User: What surface does this nanobody cover on its target, a phage tail protein from Methylobacterium?

Target: MAEFDIKGVTYRSGKMVGLTQIHVLRRAAPVIKPLFSGMATGMTPDVAGAIIEGLGELPDEKMNYILDHTLAVVEMKQDDQRWAKIKSTNGMAFMFDEIGRNGLLMLTISAYVLYDNYYPLFLEAPLLFSGGGQFQLPN

Starting nanobody: QVQLQESGGGLVQAGGSLRLSCKASGITVSDYMMTWYRQAPGKERELVALIFRSGLIFTVDSVKGRFTISRDNVQNTVYLEMNNLKPEDTAVYYCNAENFRTELEYWGQGTQVTVSS

Predicted structure:
């Protein structure tokens, strides 16, 4: 699991598994593929901001799908050094009001999950991020 | 009919500058995420810079500080200002317009930029 900090709070990202990986990738690839192609190093505030902006450009149904599944694999570090999931087991509720009430925080966490889950795969197999072609001639 | 027309490419010596233009017709550039890509021979097409509908800009690390994307909504044109050009910037540069909500995407034909040492 990869750790990341947002405003003094430590989170960690698990991995999405099975068909969820594919369904999330199909929806997120238009946003993350071009950004991953332009990265020289790891996640930066500029890259995170661009992912957040790109997620907001998606149709709401795709954005919500991505949020639902990315946030489901996130844990927040507690004061006693334990890790607690930020979503309930069935995915229906947030376990922490400060996250569930903060759309920007949710998008930020989701951006880090997408990076952790897909950037290694992008480096290994970038063609999996293509939507059916490289580019098309103009009309 | 939608058309994106790139211009402003050419041959330039290392350290020089060029400004690429992407003039759109049939669409309004502010309704789209506008992106410059480039492709060198034998390489994959790569992102250079983009401007979201909101106006937020992202520039890739390899050209950050040297290239600047901008949008002129009155002229319906997107620009790529390229400074301190290097031989590795040699490529065909493509303009792209994409709207994720309508799933519409358009490409220009490309303009060649060649940077000699």
């Amino acid at each position: 699991m990869a750790e990341f900090d947002i405003k003094g709070v430590t989170y960690r990202s698990g991995k999405m598994v099975g068909l969820t990986q594919i369904h999330v990738l199909r929806r997120a690839a238009p946003v993350i593929k071009p950004l991953f192609s332009g990265m020289a190093t790891g996640m930066t505030p500029d890259v995170a901001g661009a992912i957040i902006e790109g997620l907001g450009e998606l149709p709401d149904e795709k954005m919500n799908y991505i949020l639902d599944h990315t946030l489901a694999v996130v844990e927040m570090k507690q004061d006693d050094q334990r890790w607690a999931k930020i979503k309930s087991t069935n995915g229906m509720a947030f376990m922490f009001d400060e996250i569930g009430r903060n759309g920007l925080l949710m998008l930020t966490i989701s951006a880090y999950v997408l990076y952790d889950n897909y950037y290694p795969l992008f480096l290994e197999a970038p063609l999996l991020f293509s939507g059916g072609g490289q580019f098309q001639l103009p009309n | 009919q939608v058309q994106l027309q790139e211009s402003g490419g050419g041959l330039v010596q290392a350290g020089g500058s060029l400004r690429l233009s992407c003039k759109a017709s049939g669409i309004t550039v502010s309704d789209y995420m506008m992106t410059w890509y480039r492709q060198a021979p034998g390489k994959e097409r790569e992102l250079v810079a983009l401007i979201f509908r909101s106006g937020l800009i992202f520039t890739v690390d390899s050209v950050k500080g040297r290239f600047t994307i901008s949008r002129d909504n009155v002229q319906n044109t997107v620009y790529l200002e390229m400074n301190n050009l290097k031989p590795e910037d040699t490529a065909v540069y493509y303009c792209n317009a994409e709207n994720f909500r309508t799933e519409l995407e358009y490409w220009g034909q490309g303009t060649q930029v060649t940077v000699s040492s």

Expert: Mostly a helical face. Numbering each chain sequentially, the target offers nonpolar P30, V31, P34, L35, V47 and A50 beside acidic E53, E57 and D60. The nanobody meets them through CDR2, CDR3 and some framework. Every structure and binding outcome here is computed, with nothing measured.

User: With F52L and L56K, is the nanobody predicted to become less sticky?

Expert: Yes, less sticky. In CDR2, F52 lies against the target's A50, E53, G54 and E57, while leucine reaches only A50 and E53. L56 rests on the target's E53, but lysine only grazes D46, G49 and A50. Reduced packing may explain the loss, and the starting design remains the running best.

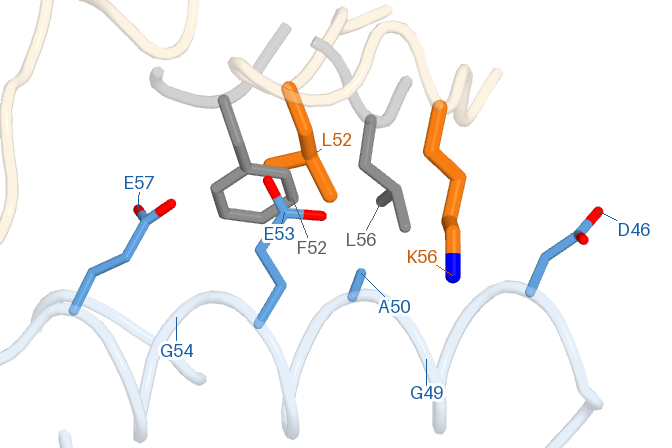
F52L and L56K near the target's A50, E53 and E57, with old side chains gray, new ones orange and target residues blue. The close-ups each come from a single predicted structure, whose polar contacts are dashed; some don't hold up in repeat predictions, and the text doesn't count them.

User: Are S54H and R101S likely to harm binding?

Expert: Yes, likely very harmful, with no reliable placement on the target. S54 in CDR2 hydrogen-bonds to the target's E53, and R101 in CDR3 forms a salt bridge with its D60. Serine cannot replace that charge, and histidine may fit poorly, but either could be responsible.

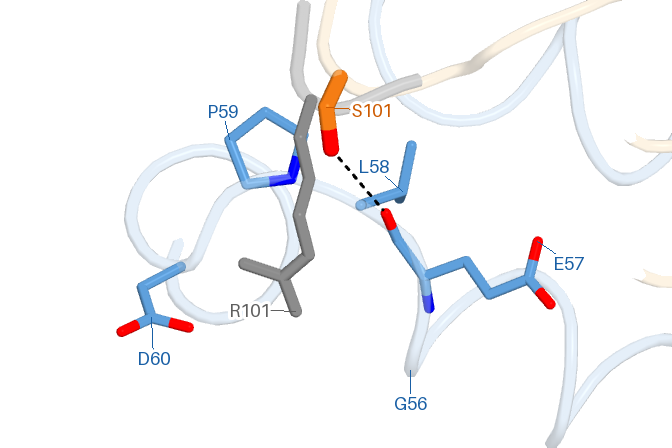
R101S beside the target's E57, L58 and D60.

User: Say whether L50I and R53L raise predicted binding.

Expert: They don't; they lower it sharply, leaving the pose uncertain. In CDR2, L50 only brushes the target's L35, whereas R53 forms a salt bridge with its E57. Losing that charge pair is the likelier cause, though it isn't isolated.

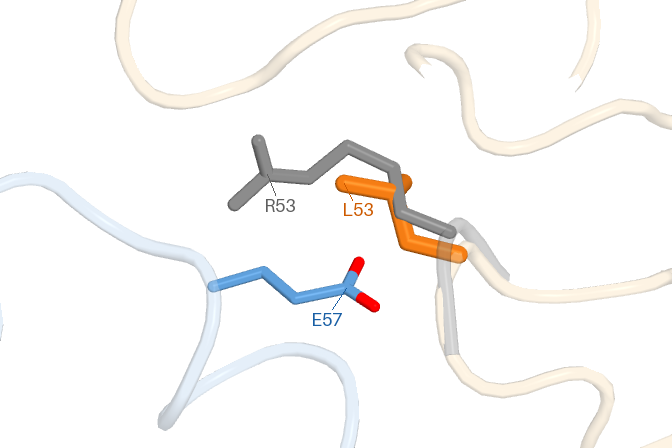
R53L beside the target's E57.

User: What happens to binding if we go with S54V and F58L?

Expert: It is predicted to get much weaker, with no dependable pose. Valine lacks the hydroxyl that S54 offers the target's E53. Leucine shrinks CDR2's F58, which covers the target's L35, D46, V47 and A50. Their effects can't be separated.

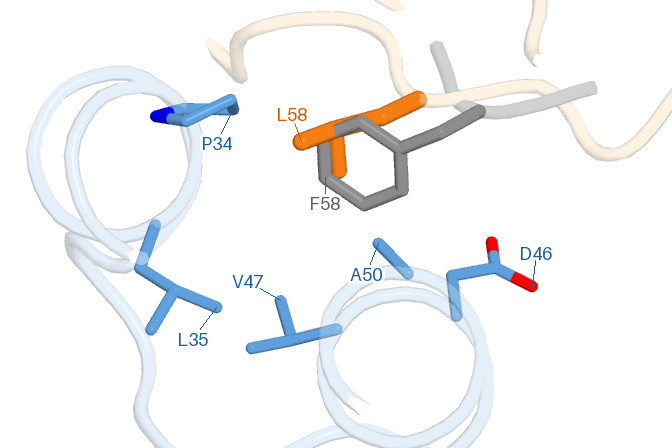
F58L among the target's L35, D46, V47 and A50.

User: Predict the consequence of F52M and E98F for target engagement.

Expert: Probably much stronger engagement, making this mutant the running best. E98 in CDR3 has no stable contact, while F98 settles against the target's P30. M52 keeps the target's A50 and E53, and the binder's L56 moves onto G49 and A50. Since methionine touches the same residues as the earlier leucine, the new aromatic contact with proline is a plausible, unproven source of the gain.

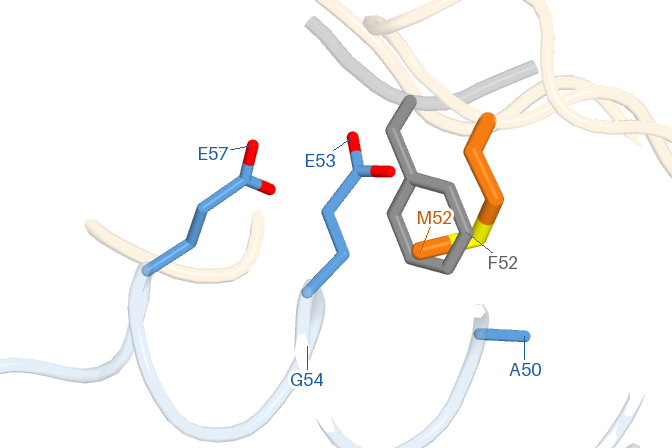
F52M near the target's A50, E53, G54 and E57.

User: Are R53A and F100R predicted to strengthen or weaken binding?

Expert: To weaken it greatly, with no convincing pose. Alanine gives up R53's salt bridge to the target's E57. F100 in CDR3 nestles among the target's V31, G54, E57 and L58, a largely nonpolar spot that may suit arginine badly.

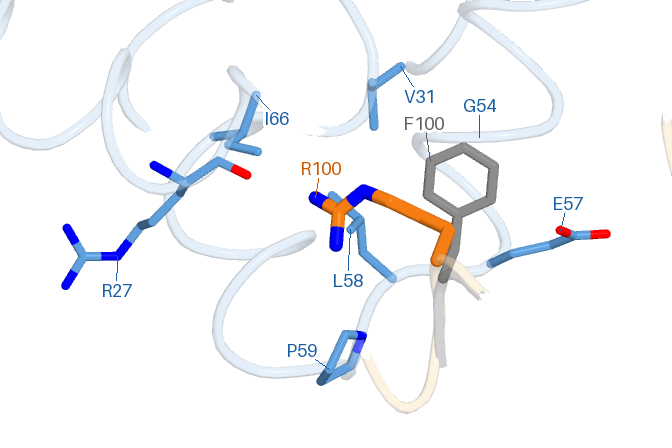
F100R, overlaid on the earlier design's pose, near the target's V31, G54, E57 and L58.

User: With R101P and E103P, should the nanobody become less sticky?

Expert: Yes, far less in the prediction, and its position is unresolved. R101 makes a backbone hydrogen bond with the target's E57 and pairs with D60, while CDR3's E103 pairs with the target's K62. Prolines remove both charges, cannot donate backbone hydrogen bonds, and may distort the loop.

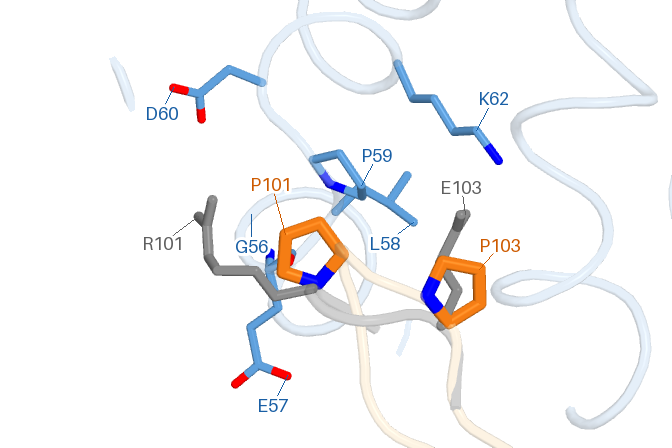
R101P and E103P, overlaid on the earlier design's pose, near the target's E57, D60 and K62.

User: Are F58Y and F100W likely to be harmful?

Expert: Yes, severe harm is predicted, and no trustworthy pose emerges. F58 now touches the target's L35, G38 and V47, and F100 sits against its V31 and G54. Both replacements stay aromatic but are larger, so crowding at either site is possible.

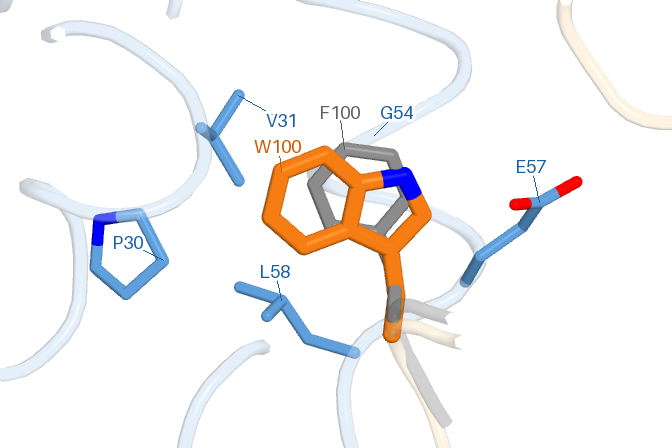
F100W near the target's P30, V31, G54 and L58.

User: Say whether F58V and R101K raise binding.

Expert: They do in the prediction, and this becomes the running best. V58 keeps the target's V47 but loses L35 and G38. K101 keeps the backbone bond to the target's E57 but loses the D60 salt bridge. These losses don't explain the gain, though they suggest that neither the ring nor that bridge is essential.

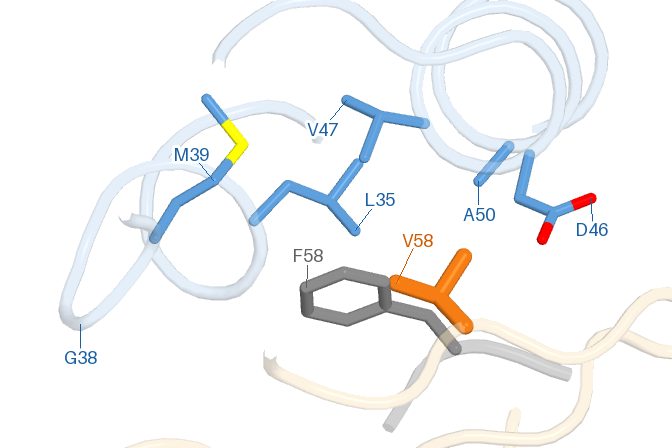
F58V near the target's L35, G38 and V47.

User: What happens with R53I and F100K?

Expert: Predicted binding gets much weaker, without a settled pose. Isoleucine cannot reproduce R53's salt bridge to the target's E57. Lysine puts a charge where F100 meets the target's V31 and L58. Either could account for it.

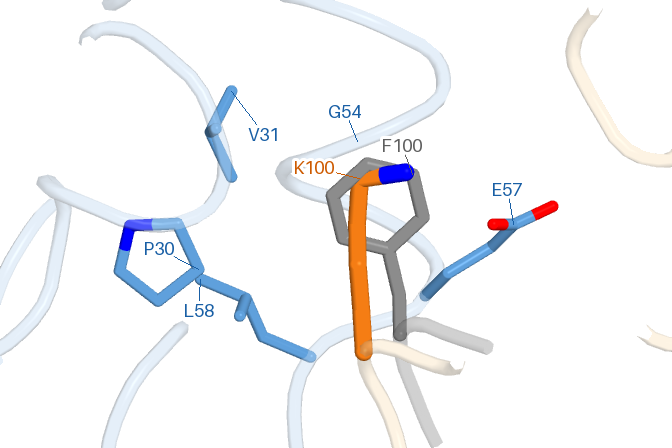
F100K near the target's V31, G54, E57 and L58.

User: Predict the consequence of L56D and F100I.

Expert: Probably much weaker engagement, in a shifted pose. L56 lies on the target's G49 and A50, whereas aspartate sits near E53, like charge against like. I100 retains the target's E57 and L58 but loses V31 and G54. The binder's R53 and K101 also lose their bonds to E57. Repulsion and poorer packing may both contribute.

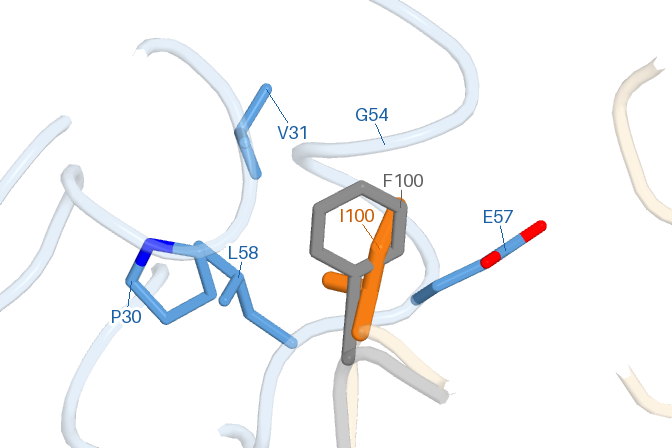
F100I, with the old binder overlaid on the new pose, near the target's V31, G54, E57 and L58.

User: Are S54P and F100Y predicted to strengthen or weaken binding?

Expert: To weaken it greatly, with no credible placement. S54 hydrogen-bonds to the target's E53 through both backbone and side chain, and proline can donate through neither. Tyrosine adds a hydroxyl to F100's ring, which may lack room near the target's V31 and L58.

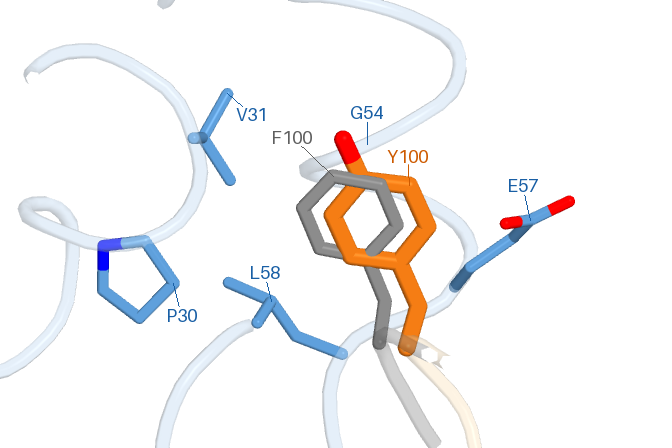
F100Y, overlaid on the earlier design's pose, near the target's V31, G54 and L58.

User: With L56I and K101R, is it expected to become less sticky?

Expert: No, it is predicted to become stickier, and takes over as the running best. I56 keeps the target's G49 and A50 and adds D46. Restored R101 keeps the backbone bond to the target's E57, regains the D60 salt bridge and hydrogen-bonds to L58's backbone. Broader packing and arginine's extra hydrogen-bond donors could both help.

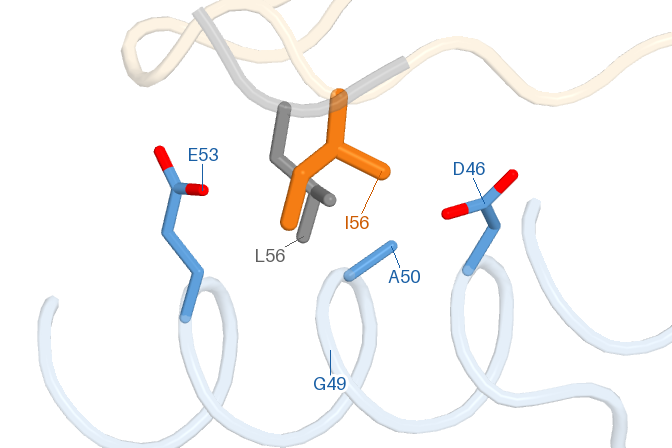
L56I beside the target's D46, G49, A50 and E53.

User: Are F100P and R101M likely to be harmful?

Expert: Yes, likely very harmful, leaving the modelled pose in doubt. Proline removes the ring spanning the target's P30, V31, G54, E57 and L58. Methionine cannot make R101's side-chain bonds to the target's D60 and L58.

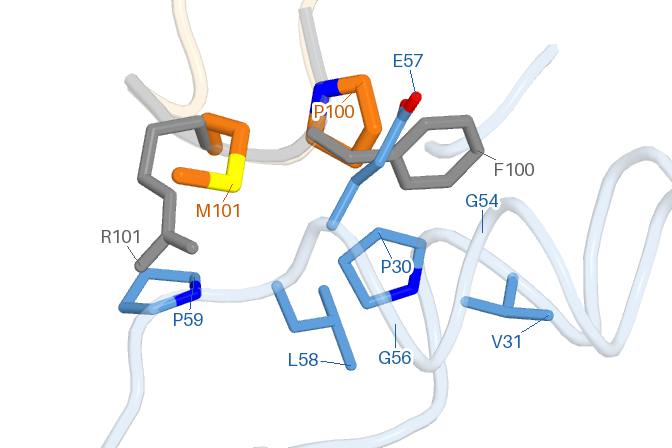
F100P and R101M, overlaid on the earlier design's pose, near the target's V31, E57 and L58.

User: Say whether F100P and E105K raise binding.

Expert: They don't; they lower predicted binding, so the running best stands. Of F100's target contacts, proline keeps only E57. In CDR3, E105 merely skims the target's G132 and Q134, and lysine has no lasting contact, so the missing ring is the likelier cause. The milder drop than in the previous mutant hints that R101M adds damage, though E105K also differs.

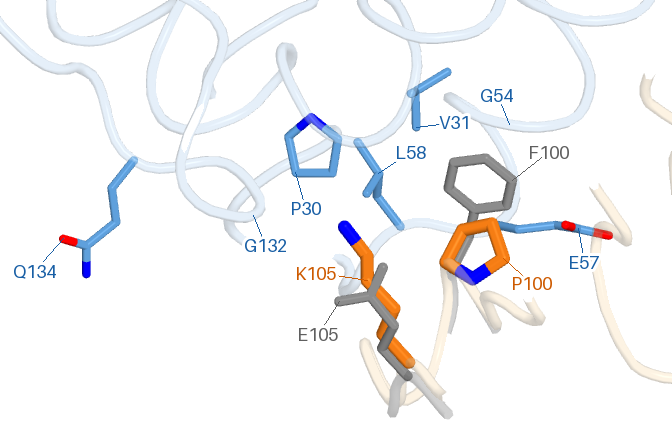
F100P and E105K with the target's V31, E57, L58, G132 and Q134.

User: Which design is best overall, and what does this target want?

Expert: The one carrying F52M, L56I, F58V and E98F, predicted to bind far better than the start, with a confidently modelled interface.

Final nanobody: QVQLQESGGGLVQAGGSLRLSCKASGITVSDYMMTWYRQAPGKERELVALIMRSGIIVTVDSVKGRFTISRDNVQNTVYLEMNNLKPEDTAVYYCNAFNFRTELEYWGQGTQVTVSS

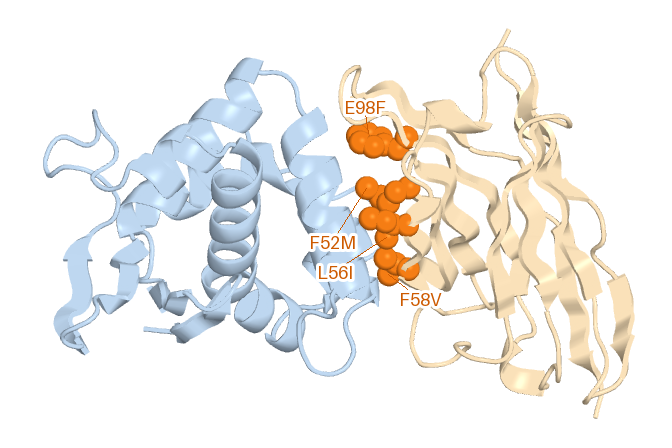
The final complex, with the target pale blue, the binder pale orange and side chains that differ from the start as orange spheres.

The mutations come in pairs, so preferences at single positions are inferences. The predictions favor phenylalanine at binder position 100, against the target's V31, G54 and L58, with F98 alongside on P30. In CDR2 they favor nonpolar M52, I56 and V58 over the target's surface around V47 and A50.

For the target's charged residues, they favor R53 facing E57, small, hydrogen-bonding S54 facing E53, and E103 facing K62. At binder position 101 they favor a positive side chain: lysine is tolerated, while arginine also pairs with the target's D60.

They argue against replacing F100, even with another aromatic, and against changing R53 or S54, charging position 56, neutralizing position 101 or putting proline into these contact loops.